The target is the LPS export ABC transporter periplasmic protein LptC from Anditalea andensis.

Target sequence: MLFIATAVLVSCESGEDELLKNPVQIDNYFPLSQFIDRQIGLLDGRKIGKEININGEKQHLEQVLNVQDWREEFDWLIQSDINKASLAQSYHTEEQGNRIAHTLKSGEQGTLQQMEILYEGDQVKEINIISSRKNTFYQSKAIGRLTVSGDGLIDFYSLESIQKVWFLEPNNLIVNSRVHD

Starting minibinder: MKYKDLSEEEKEDMFRRKEKILAILRKNGLEKEADDLKEFYDDIVYNPAGGFNMPERFVKVLEYFEKKYKNE

Modelled complex:
């Protein structure tokens, strides 16, 4: 009794596209995107003072941001949320006093290396993020920080980003932003 | 300058040039380089590091390959 093995190549393309557009959210880690979404709604109409340093060249700007502007401003934070099904087992969680940290496990692949949340009581007071990526053509590292005022609103955030591209000089960006009443 | 600050024409140009170079790399058996170049493009588009993701630096890598493979 021997059956010829039929080489059936099943092309399953469309289902993958839909999954990529609507990834499954999980609740294993700090709910960063949910936290930021709430902040964006509360910060509507607030003004920032921003200091930008590109490779040593400094700029300052003042800006009033609406909800869409805040969403663009915080896109990097929203993208740093690690509650994705593909990452369910990728991070080690350490809780110690008023600190929670999620750290990428040894040997796992992921852009976010560490997310640290500092609390005062039940209130978030500070979030720190370290991200990195590296391949044949480039290497990038980003360090993000935000703080929360006594009123529960983000009052400061910063991003330092270093990118090295193959044969090009390194590129450094530092942004510090303070939110005004 | 961020990817979102590019005109639609500039975005389409970058995409078309990226696709051409990816095809050339894969045709020449350079699958890892093609995958890594695509990953770099995706980082430019989605900007996971925030701030100033520099599409012009990605374009310089495209220009390197365009010069190297100008007869293909």
């Amino acid at each position: 009794m021997l059956f010829i093995a039929t080489a059936v190549l099943v092309s399953c393309e469309s289902g993958e596209d839909e999954l990529l557009k609507n990834p499954v959210q999980i609740d294993n880690y700090f709910p960063l995107s949910q936290f930021i979404d709430r902040q964006i709604g509360l910060l509507d109409g607030r003004k920032i003072g921003k200091e930008i340093n590109i490779n040593g060249e400094k700029q300052h700007l003042e800006q009033v941001l609406n909800v869409q502007d805040w969403r663009e401003e915080f896109d990097w934070l929203i993208q740093s949320d690690i509650n994705k099904a593909s990452l369910a087992q990728s991070y080690h969680t350490e809780e110690q006093g008023n600190r929670i940290a999620h750290t990428l496990k040894s040997g796992e692949q992921g852009t976010l290396q560490q997310m640290e949340i500092l609390y005062e009581g039940d209130q978030v007071k500070e979030i720190n993020i370290i991200s990195s990526r590296k391949n044949t053509f480039y290497q990038s590292k980003a360090i993000g920080r935000l703080t929360v005022s006594g009123d529960g609103l983000i009052d400061f955030y910063s991003l330092e980003s270093i990118q090295k591209v193959w044969f090009l000089e390194p590129n450094n960006l530092i942004v510090n932003s303070r939110v005004h009443d | 300058m961020k990817y979102k600050d590019l005109s639609e024409e500039e975005k389409e140009d970058m995409f078309r040039r990226k696709e051409k170079i990816l095809a050339i790399l894969r045709k020449n058996g350079l699958e890892k380089e093609a995958d890594d170049l695509k990953e770099f493009y995706d980082d430019i588009v989605y900007n996971p590091a925030g701030g100033f993701n520099m599409p012009e630096r990605f374009v310089k890598v495209l220009e390197y390959f365009e010069k190297k493979y100008k007869n293909e």

None of these binders has been made or tested, so every structure and outcome is a computed prediction.

## Step 1: Positions 48 and 52

We begin in a binder loop with Pro48→Asn + Phe52→Tyr. The proline grazes target Trp76, and the phenylalanine rests against target Ile54 and Leu173. This binder is predicted to bind more strongly than the start and becomes our template, the design we build on.

Asn48 still only grazes the tryptophan. Tyr52 meets target Ile52, Leu173 and Val175, and hydrogen-bonds to target Lys50 and, through its backbone, Asn171. The added hydroxyl may help, but neither substitution is isolated.

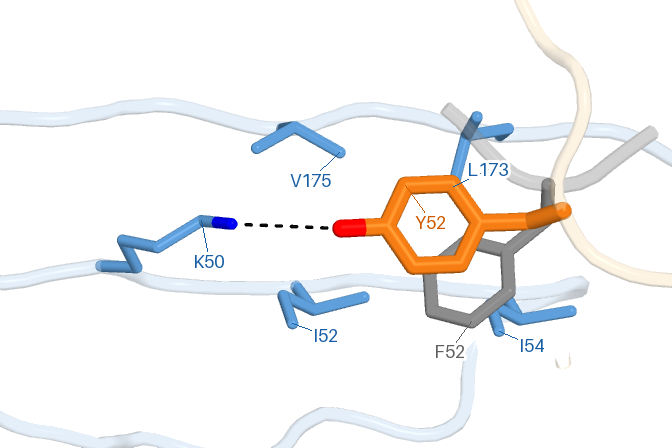
Phe52→Tyr, old side chain gray and new orange, with target Lys50, Ile52, Ile54, Leu173 and Val175 in blue. Here and below, any dashes link polar atoms that lie close in one sampled model; the text follows the consensus of the predictions, so the two can differ.

## Step 2: Position 2

Binder Lys2 has no lasting hold on the target. With Lys2→Arg, the modelled complex seems more tightly bound, and we carry the substitution forward.

Arg2 forms a salt bridge with target Glu73, which may outweigh the like charge of target Lys50 nearby. Binder Asn48 and Ala49 also gain hydrogen bonds to target Asp75.

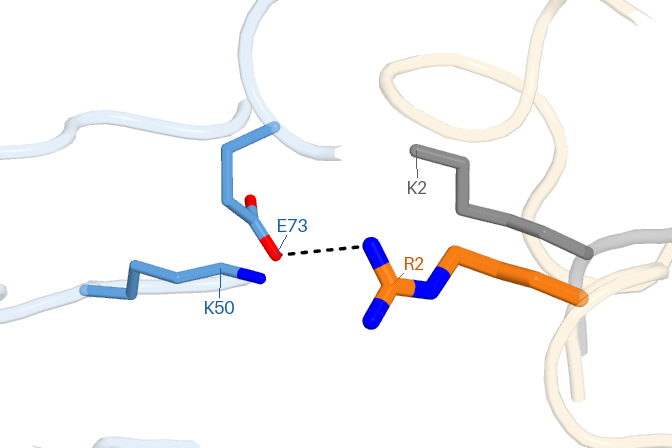
Lys2→Arg beside target Lys50 and Glu73.

## Step 3: Position 36

Asp36, in the binder's second helix, lies against target Asn135, Thr136 and Phe137, hydrogen-bonding to the threonine's side chain and backbone. Against this target, Asp36→Leu makes for a far worse predicted binder.

Leucine still touches the asparagine and phenylalanine but loses the threonine. A greasy side chain probably cannot satisfy this polar spot.

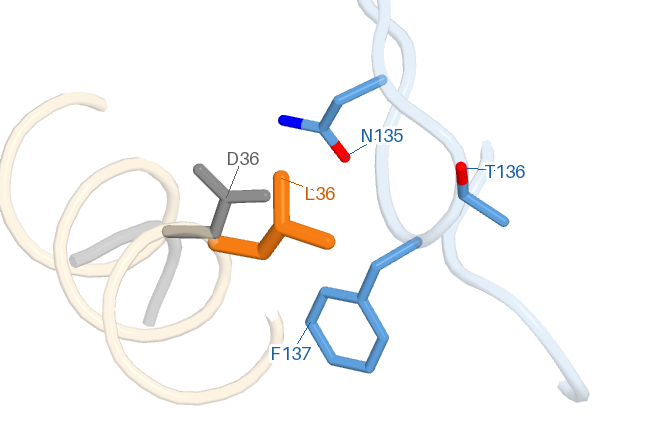
Asp36→Leu with target Asn135, Thr136 and Phe137.

## Step 4: Positions 36 and 54

Binder Asp36 holds target Thr136, while Met54, in the binder's third helix, touches target Gln163 and Val165. If we introduce Asp36→His + Met54→Tyr, the predicted verdict is impaired binding.

Histidine keeps the aspartate's contacts. Tyr54 hydrogen-bonds to target Ser161 but leaves Val165, and binder Gly50 loses its bond to target Gln163. Either ring might fit awkwardly.

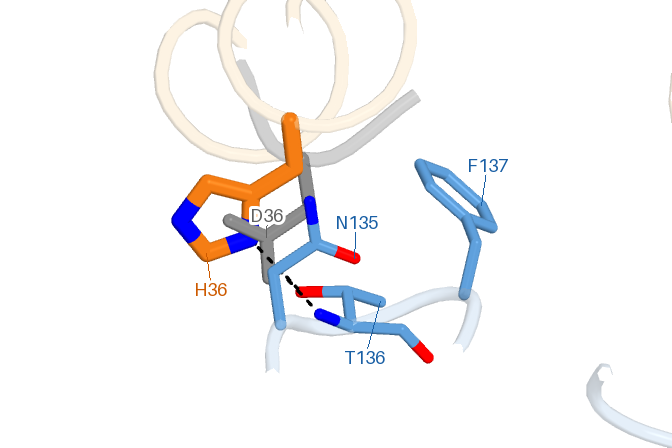
Asp36→His near target Asn135, Thr136 and Phe137.

## Step 5: Positions 50 and 57

Next we evaluate Gly50→Lys + Arg57→Ala. The glycine's backbone bonds to target Gln163; the arginine touches target Leu168 and bonds to the backbone of Glu169. This binder is expected to bind more strongly than the template, and replaces it.

Binder Lys50 lies against target Trp76 and adds a side-chain bond to Gln163, while Ala57 meets target Val165. Binder Asn47 and Asn53 gain target Gln79 and Asn171, respectively. The loop may be better anchored, though credit belongs to the pair.

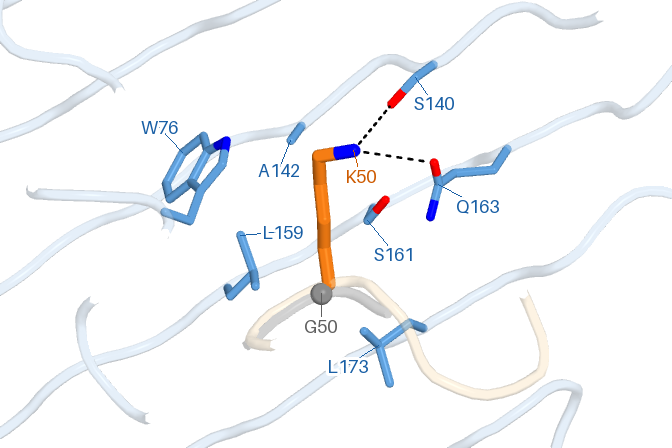
Gly50→Lys among target residues including Trp76, Ser161 and Gln163.

## Step 6: Positions 48 and 65

Binder Asn48 hydrogen-bonds to target Asp75, and binder Phe65 sits against target Phe137 and Trp166. With Asn48→Asp + Phe65→Ile, the computed complex seems much more loosely bound.

Ile65 keeps its aromatic partners, but Asp48 disengages and binder Arg2 loses its salt bridge. Repulsion between the new carboxylate and target Asp75 is a plausible contributor.

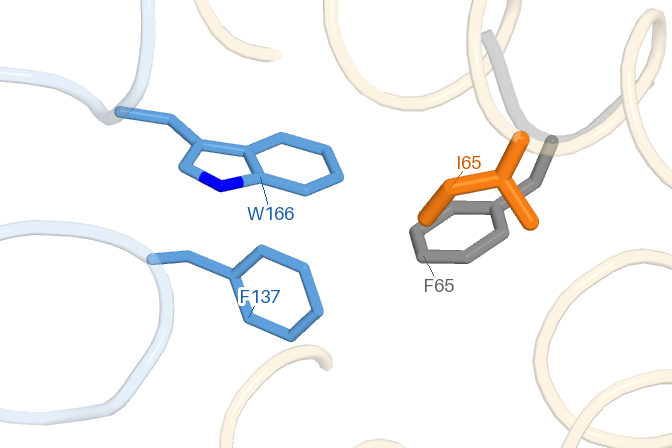
Phe65→Ile beside target Phe137 and Trp166.

## Step 7: Positions 40 and 46

In the binder's second helix, Phe40 contacts target Tyr138 and Val165, and Tyr46 contacts target Gln79. Phe40→Leu + Tyr46→Asn makes for an essentially unchanged binder in the prediction, so the template stays.

Leu40 retains only target Tyr138, and Asn46 merely brushes the surface. Apparently neither original ring is essential.

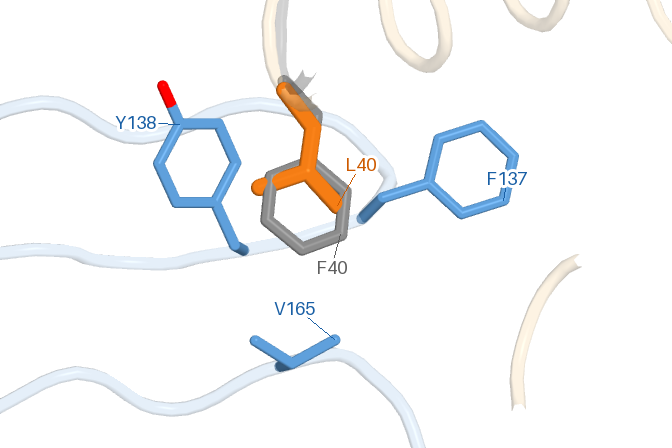
Phe40→Leu with target Phe137, Tyr138 and Val165.

## Step 8: Position 36

We return to binder Asp36 and its bonds to target Thr136. If Asp36→Ala is introduced, the forecast is weaker binding.

Alanine keeps the backbone bond to target Asn135 and still touches Phe137, but lets go of Thr136. No other contacts shift, which suggests that the aspartate's grip on the threonine matters.

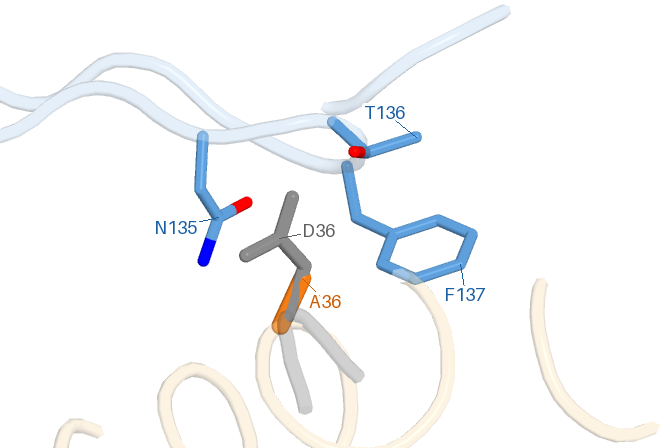
Asp36→Ala facing target Asn135, Thr136 and Phe137.

## Step 9: Position 4

Now we evaluate Lys4→Asn, replacing a lysine salt-bridged to target Glu72. This binder is predicted to bind about as strongly as the template, which we keep.

Asn4 touches the glutamate without the charge pairing, and binder Arg2 loses its bridge too. These bridges may contribute little here, as often happens where water competes.

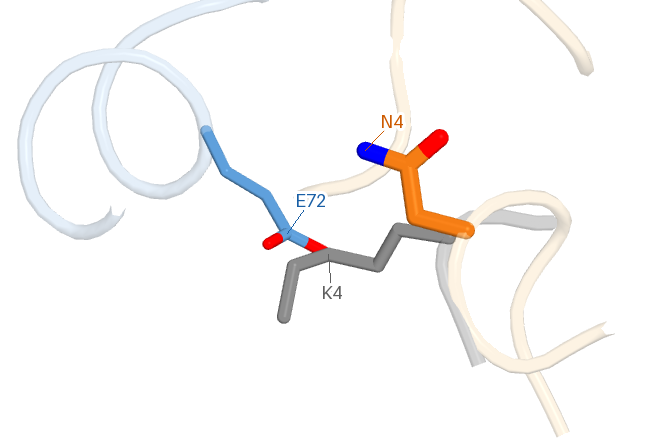
Lys4→Asn next to target Glu72.

## Step 10: Positions 50 and 52

Binder Lys50 engages target Trp76 and Gln163, while binder Tyr52 bonds to the target's own Lys50. With Lys50→Phe + Tyr52→Phe, the modelled complex seems more loosely bound.

Phe50 occupies a different patch, including target Thr111, Arg133 and Ala142. Phe52 keeps target Leu173 but loses the tyrosine's hydrogen bonds. The new packing may not repay the lost polar anchors.

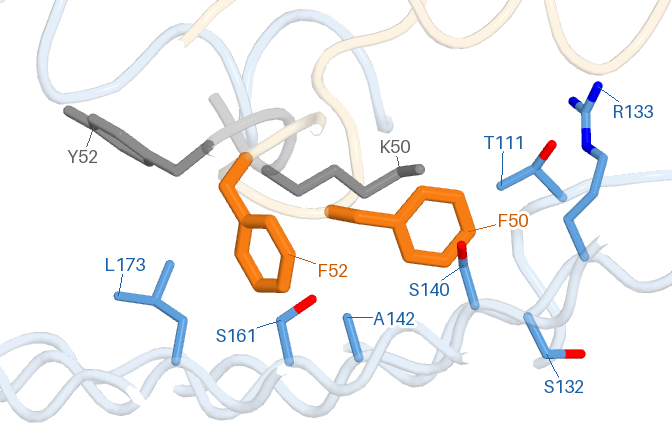
Lys50→Phe + Tyr52→Phe, the old binder overlaid on the new pose, with target residues including Thr111, Arg133, Ala142 and Leu173.

## Step 11: Positions 48 and 57

Binder Asn48 bonds to target Asp75, and binder Ala57 touches target Val165. Against the target, Asn48→Pro + Ala57→Lys makes for a much poorer predicted binder.

Lys57 adds target Leu168 and the Glu169 backbone, but Pro48 has no stable partner. Proline cannot donate a hydrogen bond, so losing target Asp75 is a likely cost, although the lysine may share the blame.

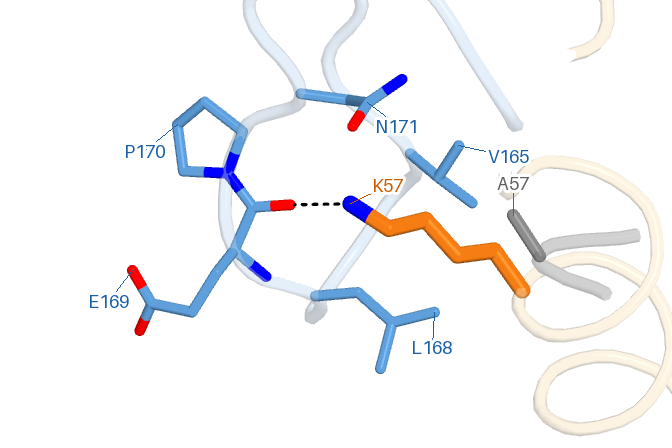
Ala57→Lys near target Val165, Leu168, Glu169, Pro170 and Asn171.

## Step 12: Positions 52 and 65

Binder Tyr52 bonds to target Lys50 and Asn171, and binder Phe65 leans on target Phe137 and Trp166. If we introduce Tyr52→Phe + Phe65→Ala, the computed verdict is severely impaired binding.

Phe52 stays against target Ile54 and Leu173 without those bonds, and Ala65 falls short of the target's rings. Both losses could contribute.

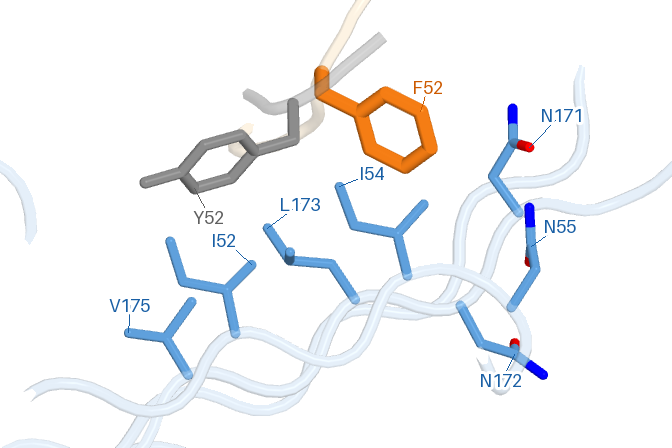
Tyr52→Phe among target residues including Ile52, Ile54, Asn171 and Leu173.

## Step 13: Positions 43 and 53

We evaluate Asp43→Glu + Asn53→Ser. The aspartate hydrogen-bonds to target Tyr138, the asparagine to target Asn171. This binder is expected to bind far more weakly than the template.

Glu43 gains a salt bridge with target Arg133, yet the original hydrogen bonds vanish and Ser53 only skims the target. Side-chain length probably matters, even when the chemistry is similar.

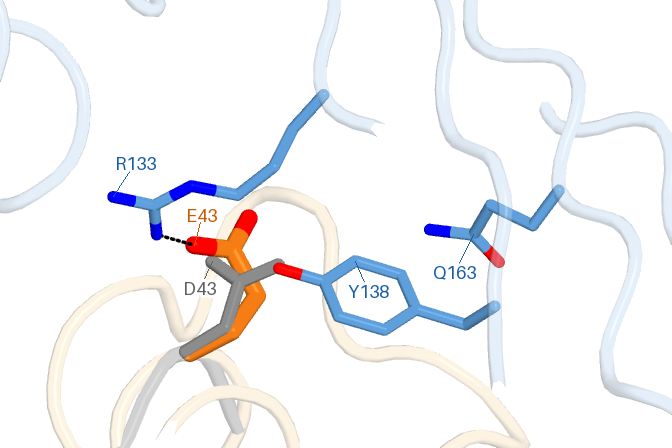
Asp43→Glu with target Arg133, Tyr138 and Gln163.

## Step 14: Position 65

Binder Phe65 nestles against target Phe137 and Trp166. With Phe65→Tyr, the predicted complex seems about as tightly bound, and the template stands.

Tyrosine keeps the same partners, suggesting that the ring does the work and the hydroxyl adds little.

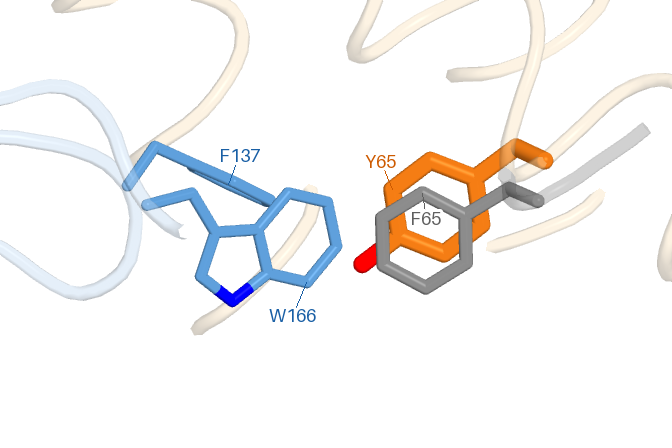
Phe65→Tyr beside target Phe137 and Trp166.

## Step 15: Position 37

Binder Leu37 also touches target Phe137. Leu37→Met makes for a binder of much the same predicted strength, and is not carried forward.

Methionine meets the same ring, so either hydrophobic chain seems to serve.

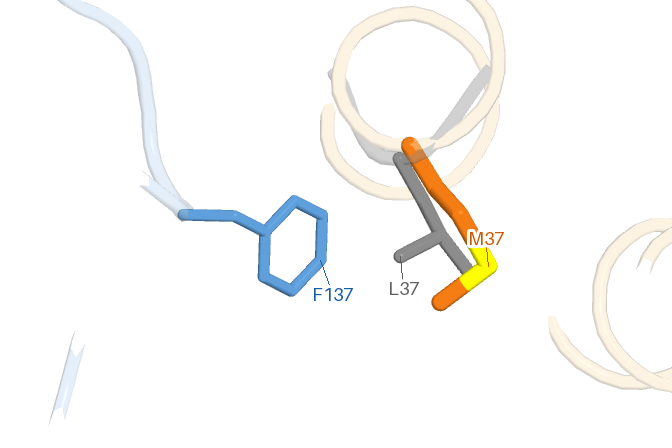
Leu37→Met next to target Phe137.

## Step 16: Positions 36 and 47

Binder Asp36 grips target Thr136, and binder Asn47 lies against target Trp76 and Gln79. If Asp36→Glu + Asn47→Phe is introduced, binding is predicted to suffer.

Glu36 keeps the hydrogen bonds but no longer packs against the threonine. Phe47 keeps its partners, while binder Asn48 loses its side-chain bond to target Asp75. Extra bulk at either site may disturb the fit.

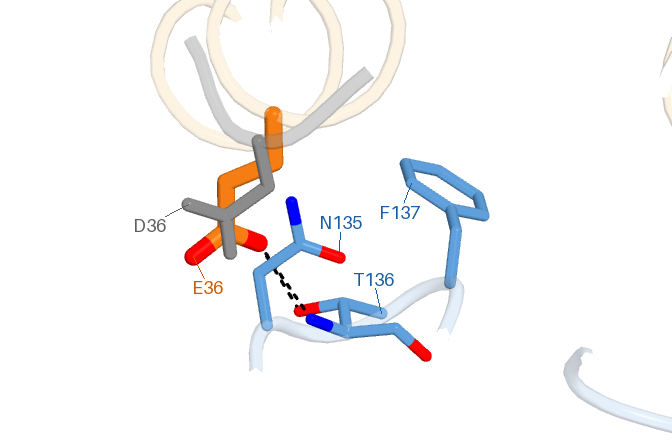
Asp36→Glu with target Asn135, Thr136 and Phe137.

## Step 17: Positions 36 and 37

We evaluate Asp36→Arg + Leu37→Tyr, where the aspartate bonds to target Thr136 and both old residues touch target Phe137. This binder is computed to bind far more weakly than the template.

Both replacements still reach the phenylalanine, but the threonine bonds disappear, and binder Asn47 loses target Trp76 and Gln79. The larger side chains may displace the helix.

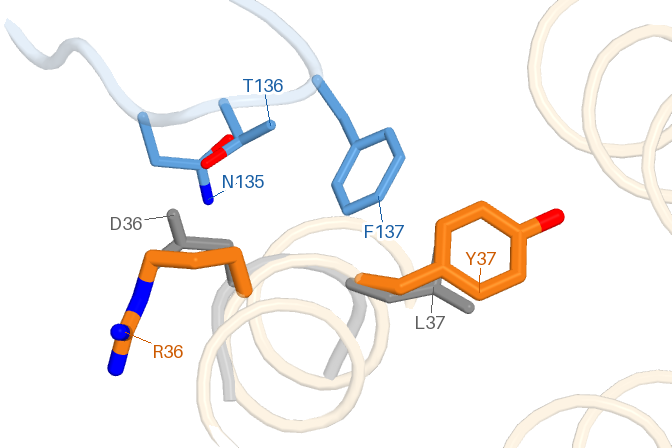
Asp36→Arg + Leu37→Tyr facing target Asn135, Thr136 and Phe137.

## Step 18: Positions 39 and 40

Binder Glu39 salt-bridges to target Arg133 and bonds to Asn135; binder Phe40 touches target Tyr138 and Val165. With Glu39→His + Phe40→Ile, the modelled complex seems more loosely bound.

His39 hardly reaches its partners, and Ile40 trades target Val165 for Phe137. Since leucine is tolerated at position 40, the lost glutamate is the likelier cause, though isoleucine's different branching could matter.

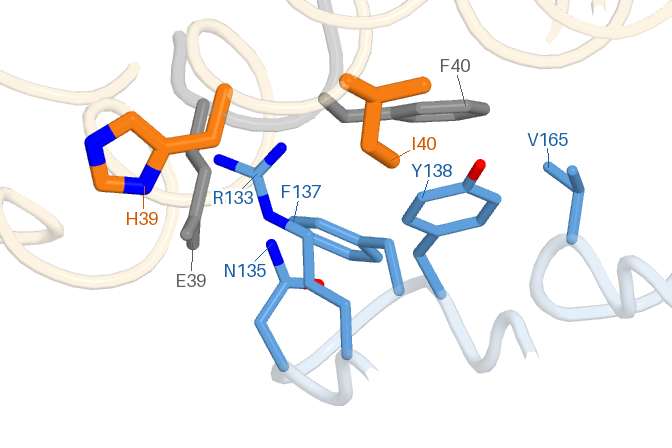
Glu39→His + Phe40→Ile with target Arg133, Asn135, Phe137, Tyr138 and Val165.

## What the predictions favor

The best design is the template from step 5, predicted to bind far better than the start. It carries Lys2→Arg + Pro48→Asn + Gly50→Lys + Phe52→Tyr + Arg57→Ala.

Final sequence: MRYKDLSEEEKEDMFRRKEKILAILRKNGLEKEADDLKEFYDDIVYNNAKGYNMPEAFVKVLEYFEKKYKNE

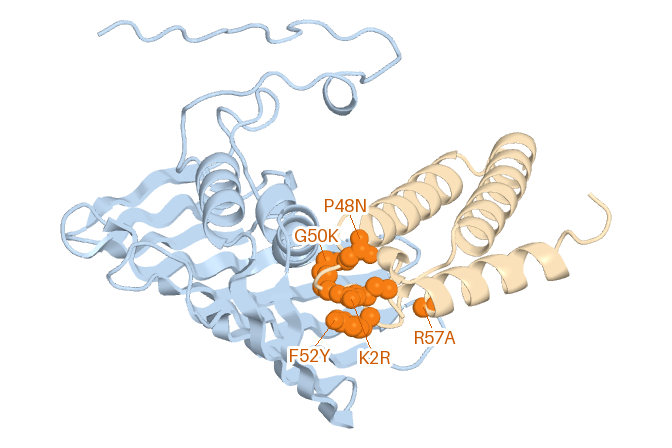
The whole final complex, target pale blue and binder pale orange, with side chains that differ from the start as orange spheres.

On the binder's second helix, the predictions favor closely fitted acidic residues: Asp36 for target Thr136, Glu39 for target Arg133 and Asp43 for target Tyr138. The evidence is clearest for Asp36, where every variant carrying a replacement fares worse.

Around target Phe137, Tyr138 and Trp166, they favor hydrophobic side chains at binder positions 37, 40 and 65, with methionine, leucine and tyrosine tolerated, respectively.

In the binder's loop, they favor hydrogen-bond donors: Asn48 for target Asp75, Lys50 for target Gln163, Tyr52 for target Lys50 and Asn53 for target Asn171, though these readings rest on paired substitutions. Binder Arg2 helps by itself.

They argue against replacing binder Asp36 and, more tentatively, against an acid or proline at 48, phenylalanines at 50 and 52, or alanine at 65.